Editing a minibinder against a bacterial DUF695 domain-containing protein

A tyrosine near the C-terminus stands out at this site on a bacterial DUF695 domain-containing protein: it offers both a ring to pack against and a hydroxyl for hydrogen bonding.

Target sequence: MKRLLDILLGRSQPPPARSEGLIALSTAVVTMEVQLGFRPGQEAALVFRPVESPYFDRASQELDELLALSAREAGTEYRTQVDRYRYRWVILSDPDFEDLITAVHMLAQTLLEQGFGEQLLAAVFRFTSPEGQPFYWIYQYKRGRFTPFAPRGDQQRDHALELRLANALQRELPIEPELERWYPLWGIPL

Starting minibinder, 66 residues: MMSKEDIKQLKFVLDGLLKYKRNNDDDDDDDDDDDAADLDFYQFQLFQFIGRFGIKEVFRVMMKLL

Backbone model:
């Protein structure tokens, strides 16, 4: 019981983030678009775990200032949002998907260098299936692996599409092999 | 009310937390790094369960699973 409380309060120490696997998406998007008809979206996000400290406002201001500087230097449009579960989303927009990947990667690297790496949970990239249904590739920073996520309303998910994506891209992305680790991210704001 | 899929996911998260604790206490590190890499997501999943179902229902189900 005490150990579960420590984890719920964020007192565990997870391993460092692994950012190098994200770049594989640059080649995988070509396969998705050209061979499979999946279309990349124009939005992606970084997701951060909630700050449990009484100094939340100060850390949040430092993060916002860093985001504004990084986005201005990269020329990338961004917005931030805190979801109902108190996770922070930094959402980047670019009509060029390669530029979008680069912007997400560079921002994540800057945040890691500035000491925000412990809070960094995932990168999320929006796509559309040939049938017009949204889906996401989620990069889990601590594992260095991608998982597919195809939410459908009412907290349902399209497992068939997710398995199809994983099978089709298994040689191009470092995909998480354990299905139980394909964690849902309900309420993605993009 | 939690679906069967929800309860299965919660059990997976709880089993992972318990496995991580047992393995750390024994200093057997062969597979502990895999479990530690999921801790952020275990926390995220628990917060989502609490937000979706309320803390009382999540606690009730957790006690039945343990």

That tyrosine is the target's Tyr183. At the start, the binder surrounds it with Phe12 from helix 1 and Asp38, Phe41, Tyr42 and Gln45 from helix 2, while binder aspartates pair with the target's Lys142, Arg143 and Arg181. All structures and changes in binding here are computed, not measured. Each design is made from the best one so far, which I call the parent.

The way I see it, D29I+Q43R+K56E is a predicted gain for binding. On binder helix 2, Gln43 hydrogen bonds to the backbone of target Ile7, whereas Arg43 sits near target Arg49, an unpromising meeting of positive charges. Loop position 29 and helix 3 position 56 make no lasting contact before or after, and binder Phe47 loses target Tyr87. The contacts don't explain the gain, but this becomes the parent.

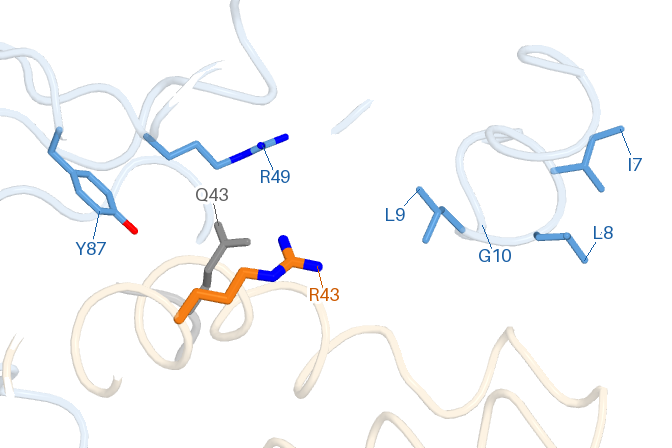
Q43R, with the old side chain gray, the new one orange, and target residues including Ile7, Arg49 and Tyr87 blue. In every panel, a dashed line is a polar contact in that particular model; the text goes by what most predictions agree on, which may be fewer bonds.

Here's the takeaway for Q9F+A37Q+M62F: predicted binding deteriorates sharply. In the parent, Ala37 rests against target Lys142 and Arg143, Gln9 grazes the area around target Tyr183, and Met62 has no stable partner. The variant cannot be placed reliably on the target, so I can't assign blame.

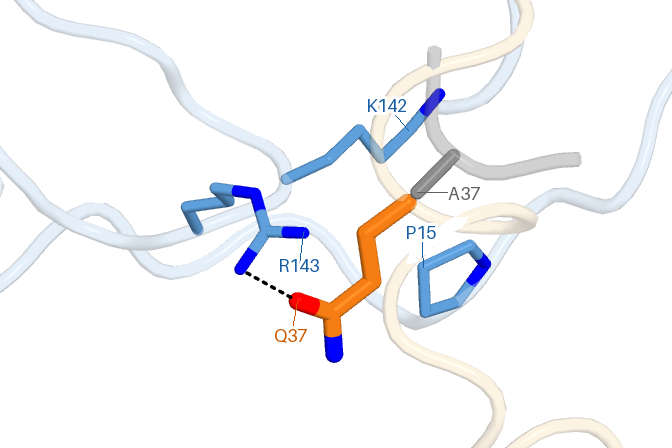
A37Q beside target Pro15, Lys142 and Arg143.

The K21R+N24V+A37Q variant is predicted to bind more tightly than the parent. Gln37 gives up alanine's contact with target Lys142, but its amide hydrogen bonds to target Arg143. On helix 1, Arg21 reaches target Arg3 where lysine had no lasting contact, and position 24 stays free. The binder's loop also engages, with Asp31 against target Pro15 and Asp32 forming a salt bridge to target Arg18. Any of these could contribute, and all three edits carry forward.

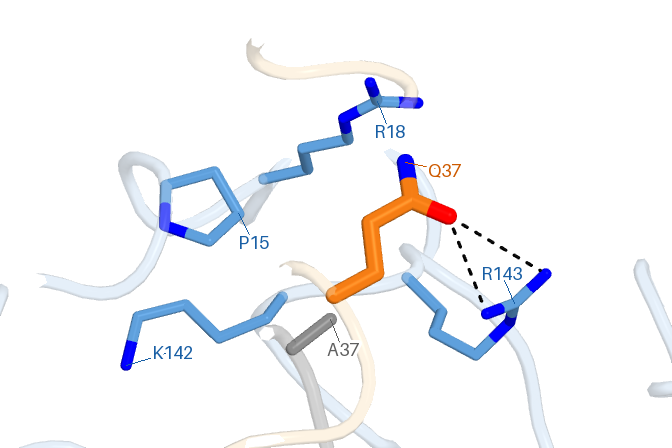
A37Q with target Pro15, Arg18, Lys142 and Arg143.

In the D15K+F41M+Y42D variant, the modelled hold on the target is much weaker than in the parent. Binder Phe41 lies against target Leu121, Gln140, Tyr183 and Leu185, of which methionine keeps only Leu121 and Tyr183. Asp42 replaces tyrosine's light touch on target Tyr183 with a hydrogen bond, and position 15 remains uninvolved. The binder shifts and its new loop contacts go, which may outweigh that bond.

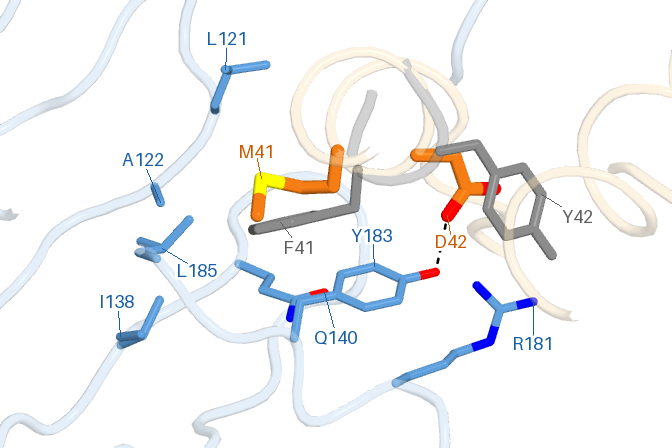
F41M+Y42D among target Leu121, Gln140, Tyr183 and Leu185.

Binding under A36V+F41M+M62F is predicted to be preserved. This time Met41 keeps all of phenylalanine's partners, suggesting that a flexible hydrophobic chain can stand in for the ring. Val36 touches target Pro15 as alanine did, position 62 still has no steady partner, and binder Asp40 gains a salt bridge to target Arg49. With no clear advantage, the parent stays.

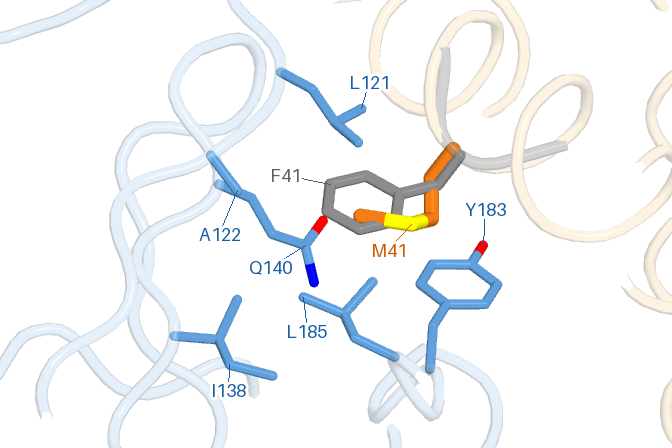
F41M with target Leu121, Gln140, Tyr183 and Leu185.

As I read it, Q9F+F41M+Y42D is a large predicted loss. Phe9 lies against target Tyr183 and Pro184, where glutamine made only glancing contact, and Asp42 again hydrogen bonds to Tyr183. But the binder shifts, Met41 loses target Gln140 and Leu185, and the loop lets go of target Pro15 and Arg18. Both shifted designs contain F41M+Y42D. Since F41M is tolerated elsewhere, I suspect the aspartate or the pairing.

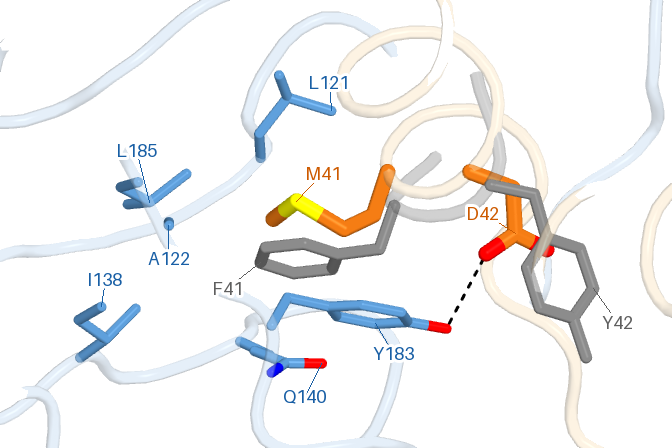
F41M+Y42D near target Leu121, Ile138, Gln140 and Tyr183.

The takeaway for L17K+R21S+F44M is that computed binding falls steeply. Met44 retains the ring's partners, target Tyr87, Leu121 and Leu185, and adds a backbone hydrogen bond to Tyr87. Helix 1, however, loses Leu17's slight contact with target Leu4 and Ile7, Arg21's with target Arg3, and Tyr20's with target Ile7 and Ser12. Releasing the target's N-terminal segment is a plausible cost, as is losing the ring.

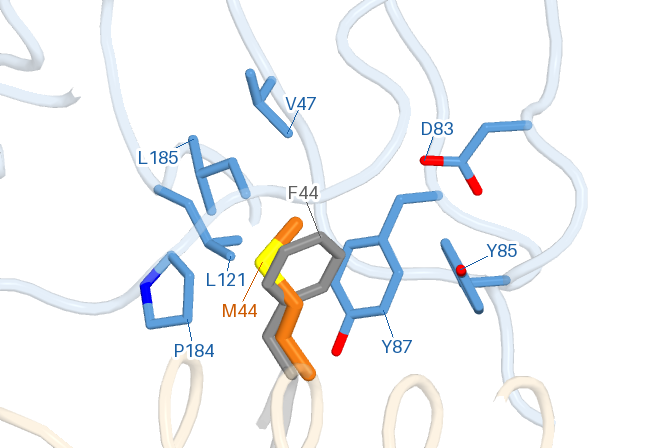
F44M among target Tyr85, Tyr87, Leu121 and Leu185.

The Q37D+F41I+R52L variant is expected to bind far less tightly than the parent. The edits remove Gln37's hydrogen bond to target Arg143, put a branched side chain in Phe41's hydrophobic slot, and take away Arg52, which bonds to target Gln155 and leans on target Trp186. No trustworthy arrangement emerges, leaving the new contacts and the cause unknown.

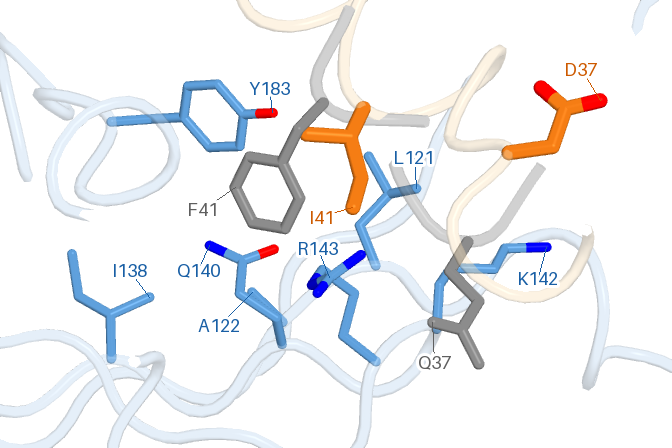
Q37D+F41I with target Leu121, Lys142, Arg143 and Tyr183.

With L14A+D31N+D40P, the predicted bond with the target is much weaker than the parent's. Asp40 touches target Pro14 and forms a salt bridge with target Lys142; proline merely rests against that lysine and, lacking a backbone NH, may strain helix 2. Asn31 drops aspartate's contacts with target Pro15 and Pro16. Binder position 14 is off the interface either way, though shrinking it could loosen the fold.

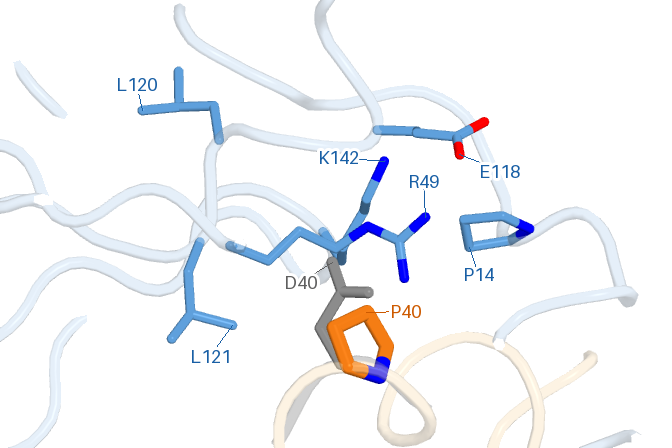
D40P beside target Pro14, Arg49, Leu121 and Lys142.

Modelled binding under K8A+Q9M+F44L is badly impaired. Leu44 keeps target Tyr87 and Leu185 but, unlike phenylalanine, misses target Leu121, so it may underfill this patch. On helix 1, Ala8 loses lysine's faint contact with target Glu180, while Met9 settles against target Tyr183, which glutamine only brushed. The binder's loop also parts from target Pro15 and Arg18.

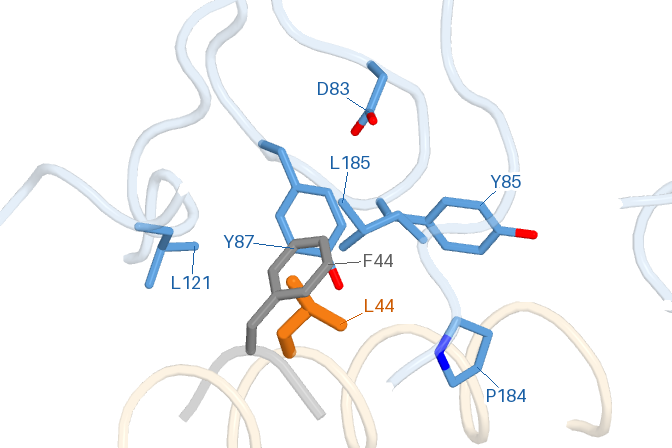
F44L with target Tyr87, Leu121 and Leu185.

To my eye, R21K+R43P+F44L is a heavy loss for predicted binding. In the current parent, Arg43 hydrogen bonds to the backbone of target Ile7 and Ser12. Proline cannot donate such bonds, only skims target Tyr87, and probably distorts the helix. Lys21 loses target Arg3, and Leu44 again misses target Leu121, though it reaches Tyr85. Each edit is a reasonable suspect.

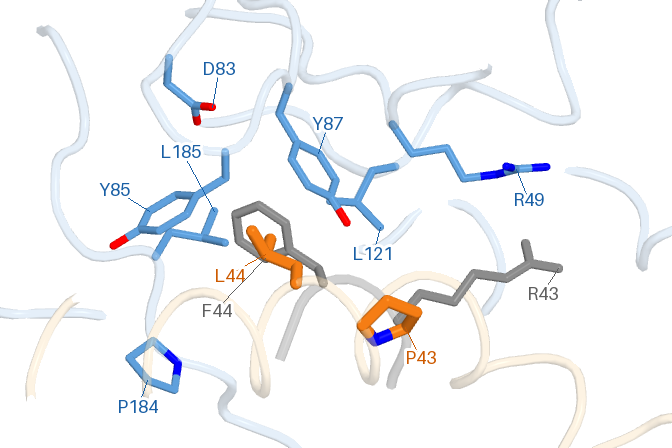
R43P+F44L near target Arg49, Tyr85, Tyr87 and Leu121.

Here's the takeaway for E5G+R21P+Q48M: binding is predicted to deteriorate greatly. The parent's Glu5 hydrogen bonds to target His159, its Arg21 touches target Arg3, and its Gln48 lies against target Tyr85 and Trp186, bonding to the latter's backbone. Glycine and proline could both destabilize helix 1, and methionine lacks glutamine's amide, but the modelled complex is too uncertain to check either idea.

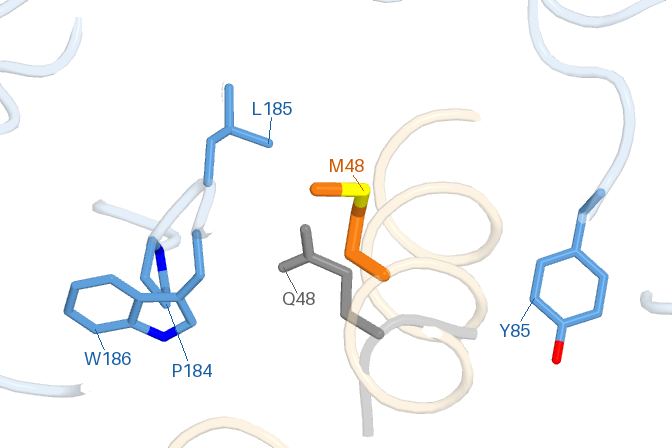
Q48M beside target Tyr85, Pro184, Leu185 and Trp186.

The complex with the F41M+F59D+M62F variant is predicted to be tighter than with the parent. Positions 59 and 62 on helix 3, previously unengaged, now meet the target's N-terminus. Asp59 hydrogen bonds to the backbone of target Met1 and touches Leu4, while Phe62 covers target Arg3, Leu4 and Ile7, a largely greasy surface that suits a ring. Met41 keeps only target Gln140 and Tyr183. Because F41M+M62F made no difference alongside A36V, I infer that Asp59 helps reposition things, though it is never tested alone. This is the new parent.

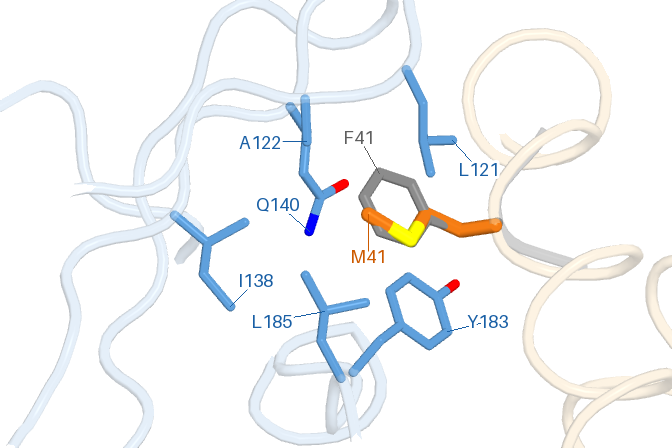
F41M among target Leu121, Gln140, Tyr183 and Leu185.

In the A36V+Y42D+F47N variant, the computed grip on the target is weaker than in the parent. There, Phe47 spans target Leu8, Tyr85 and Tyr87; the smaller, polar Asn47 keeps only Tyr87, albeit with a hydrogen bond. Asp42 stays against target Tyr183 and bonds to it, and Val36 loses alanine's marginal contact with target Pro15. The new hydrogen bonds apparently fail to repay the lost aromatic bulk.

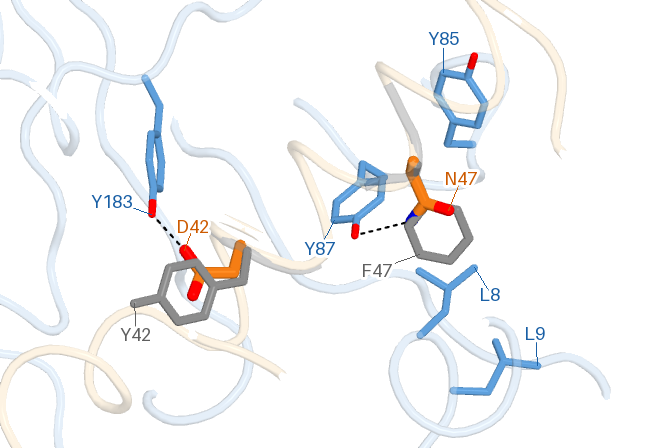
Y42D+F47N with target Leu8, Tyr85, Tyr87 and Tyr183.

Binding under Q9R+I29S+G51Y is predicted to be impaired. Gln9 hydrogen bonds to the backbone of target Glu180, whereas Arg9 touches target Pro184 and approaches target Arg157, where repulsion is likely. Ser29 loses isoleucine's contact with target Gln13. Tyr51 trades glycine's backbone bond to target Tyr85 for packing there and a hydrogen bond to target Arg84, which does not rescue the combination.

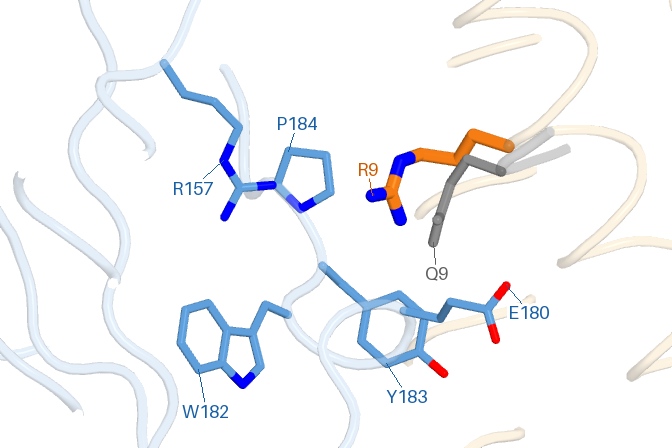
Q9R near target Arg157, Glu180, Tyr183 and Pro184.

The way I see it, Q37M+R43L+Q48Y is a major loss for modelled binding. Met37 touches target Pro15 and Arg143 without glutamine's hydrogen bond. Leu43 finds target Phe56 but gives up arginine's bonds to target Leu8, Gly10 and Ser12. Tyr48 keeps target Trp186 and adds Tyr85. My inference is that extra packing poorly replaces the polar links at 37 and 43.

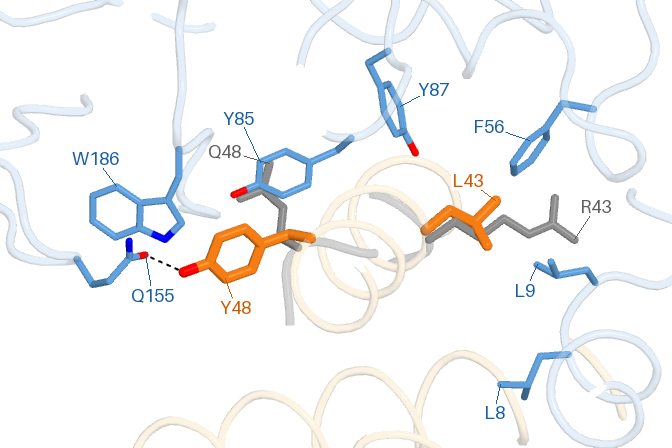
R43L+Q48Y with target Leu8, Phe56, Tyr85 and Trp186.

The best design overall is K21R+N24V+D29I+A37Q+F41M+Q43R+K56E+F59D+M62F. It is predicted to bind far better than the start, with a confidently modelled interface.

Its sequence: MMSKEDIKQLKFVLDGLLKYRRNVDDDDIDDDDDDAQDLDMYRFQLFQFIGRFGIEEVDRVFMKLL

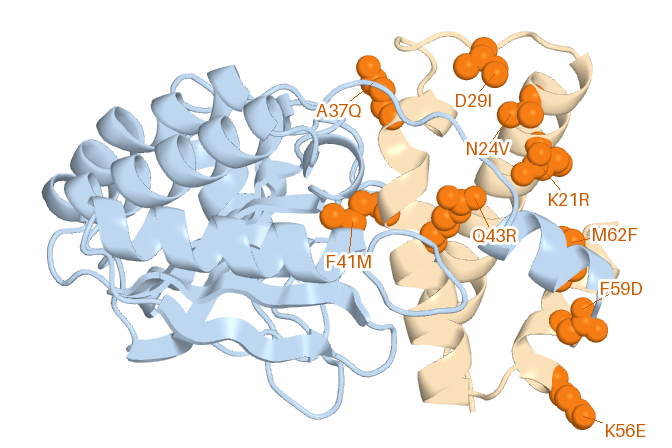
The whole final complex, with the target pale blue, the binder pale orange, and side chains that differ from the start as orange spheres.

So what does this target want? Since edits always came in groups, preferences at single positions are inferences. The predictions favor a hydrophobic face on helix 2: Phe44 against target Tyr87, Leu121 and Leu185, Phe47 against target Leu8, Tyr85 and Tyr87, and phenylalanine or methionine at 41 joining Phe12 and Tyr42 around target Tyr183. They favor aspartates at binder positions 32, 34, 38 and 40 for the target's basic side chains, Gln37 for target Arg143, and Gln48 and Arg52 beside target Trp186. They also favor holding the target's N-terminal segment, through hydrogen bonds from Arg21, Arg43 and Asp59 and packing from Phe62. They disfavor designs with prolines in the helices, aspartate at 42, arginine at 9, nonaromatic replacements at 44 or 47, or greasy side chains in place of the hydrogen-bonding ones at 37 and 43.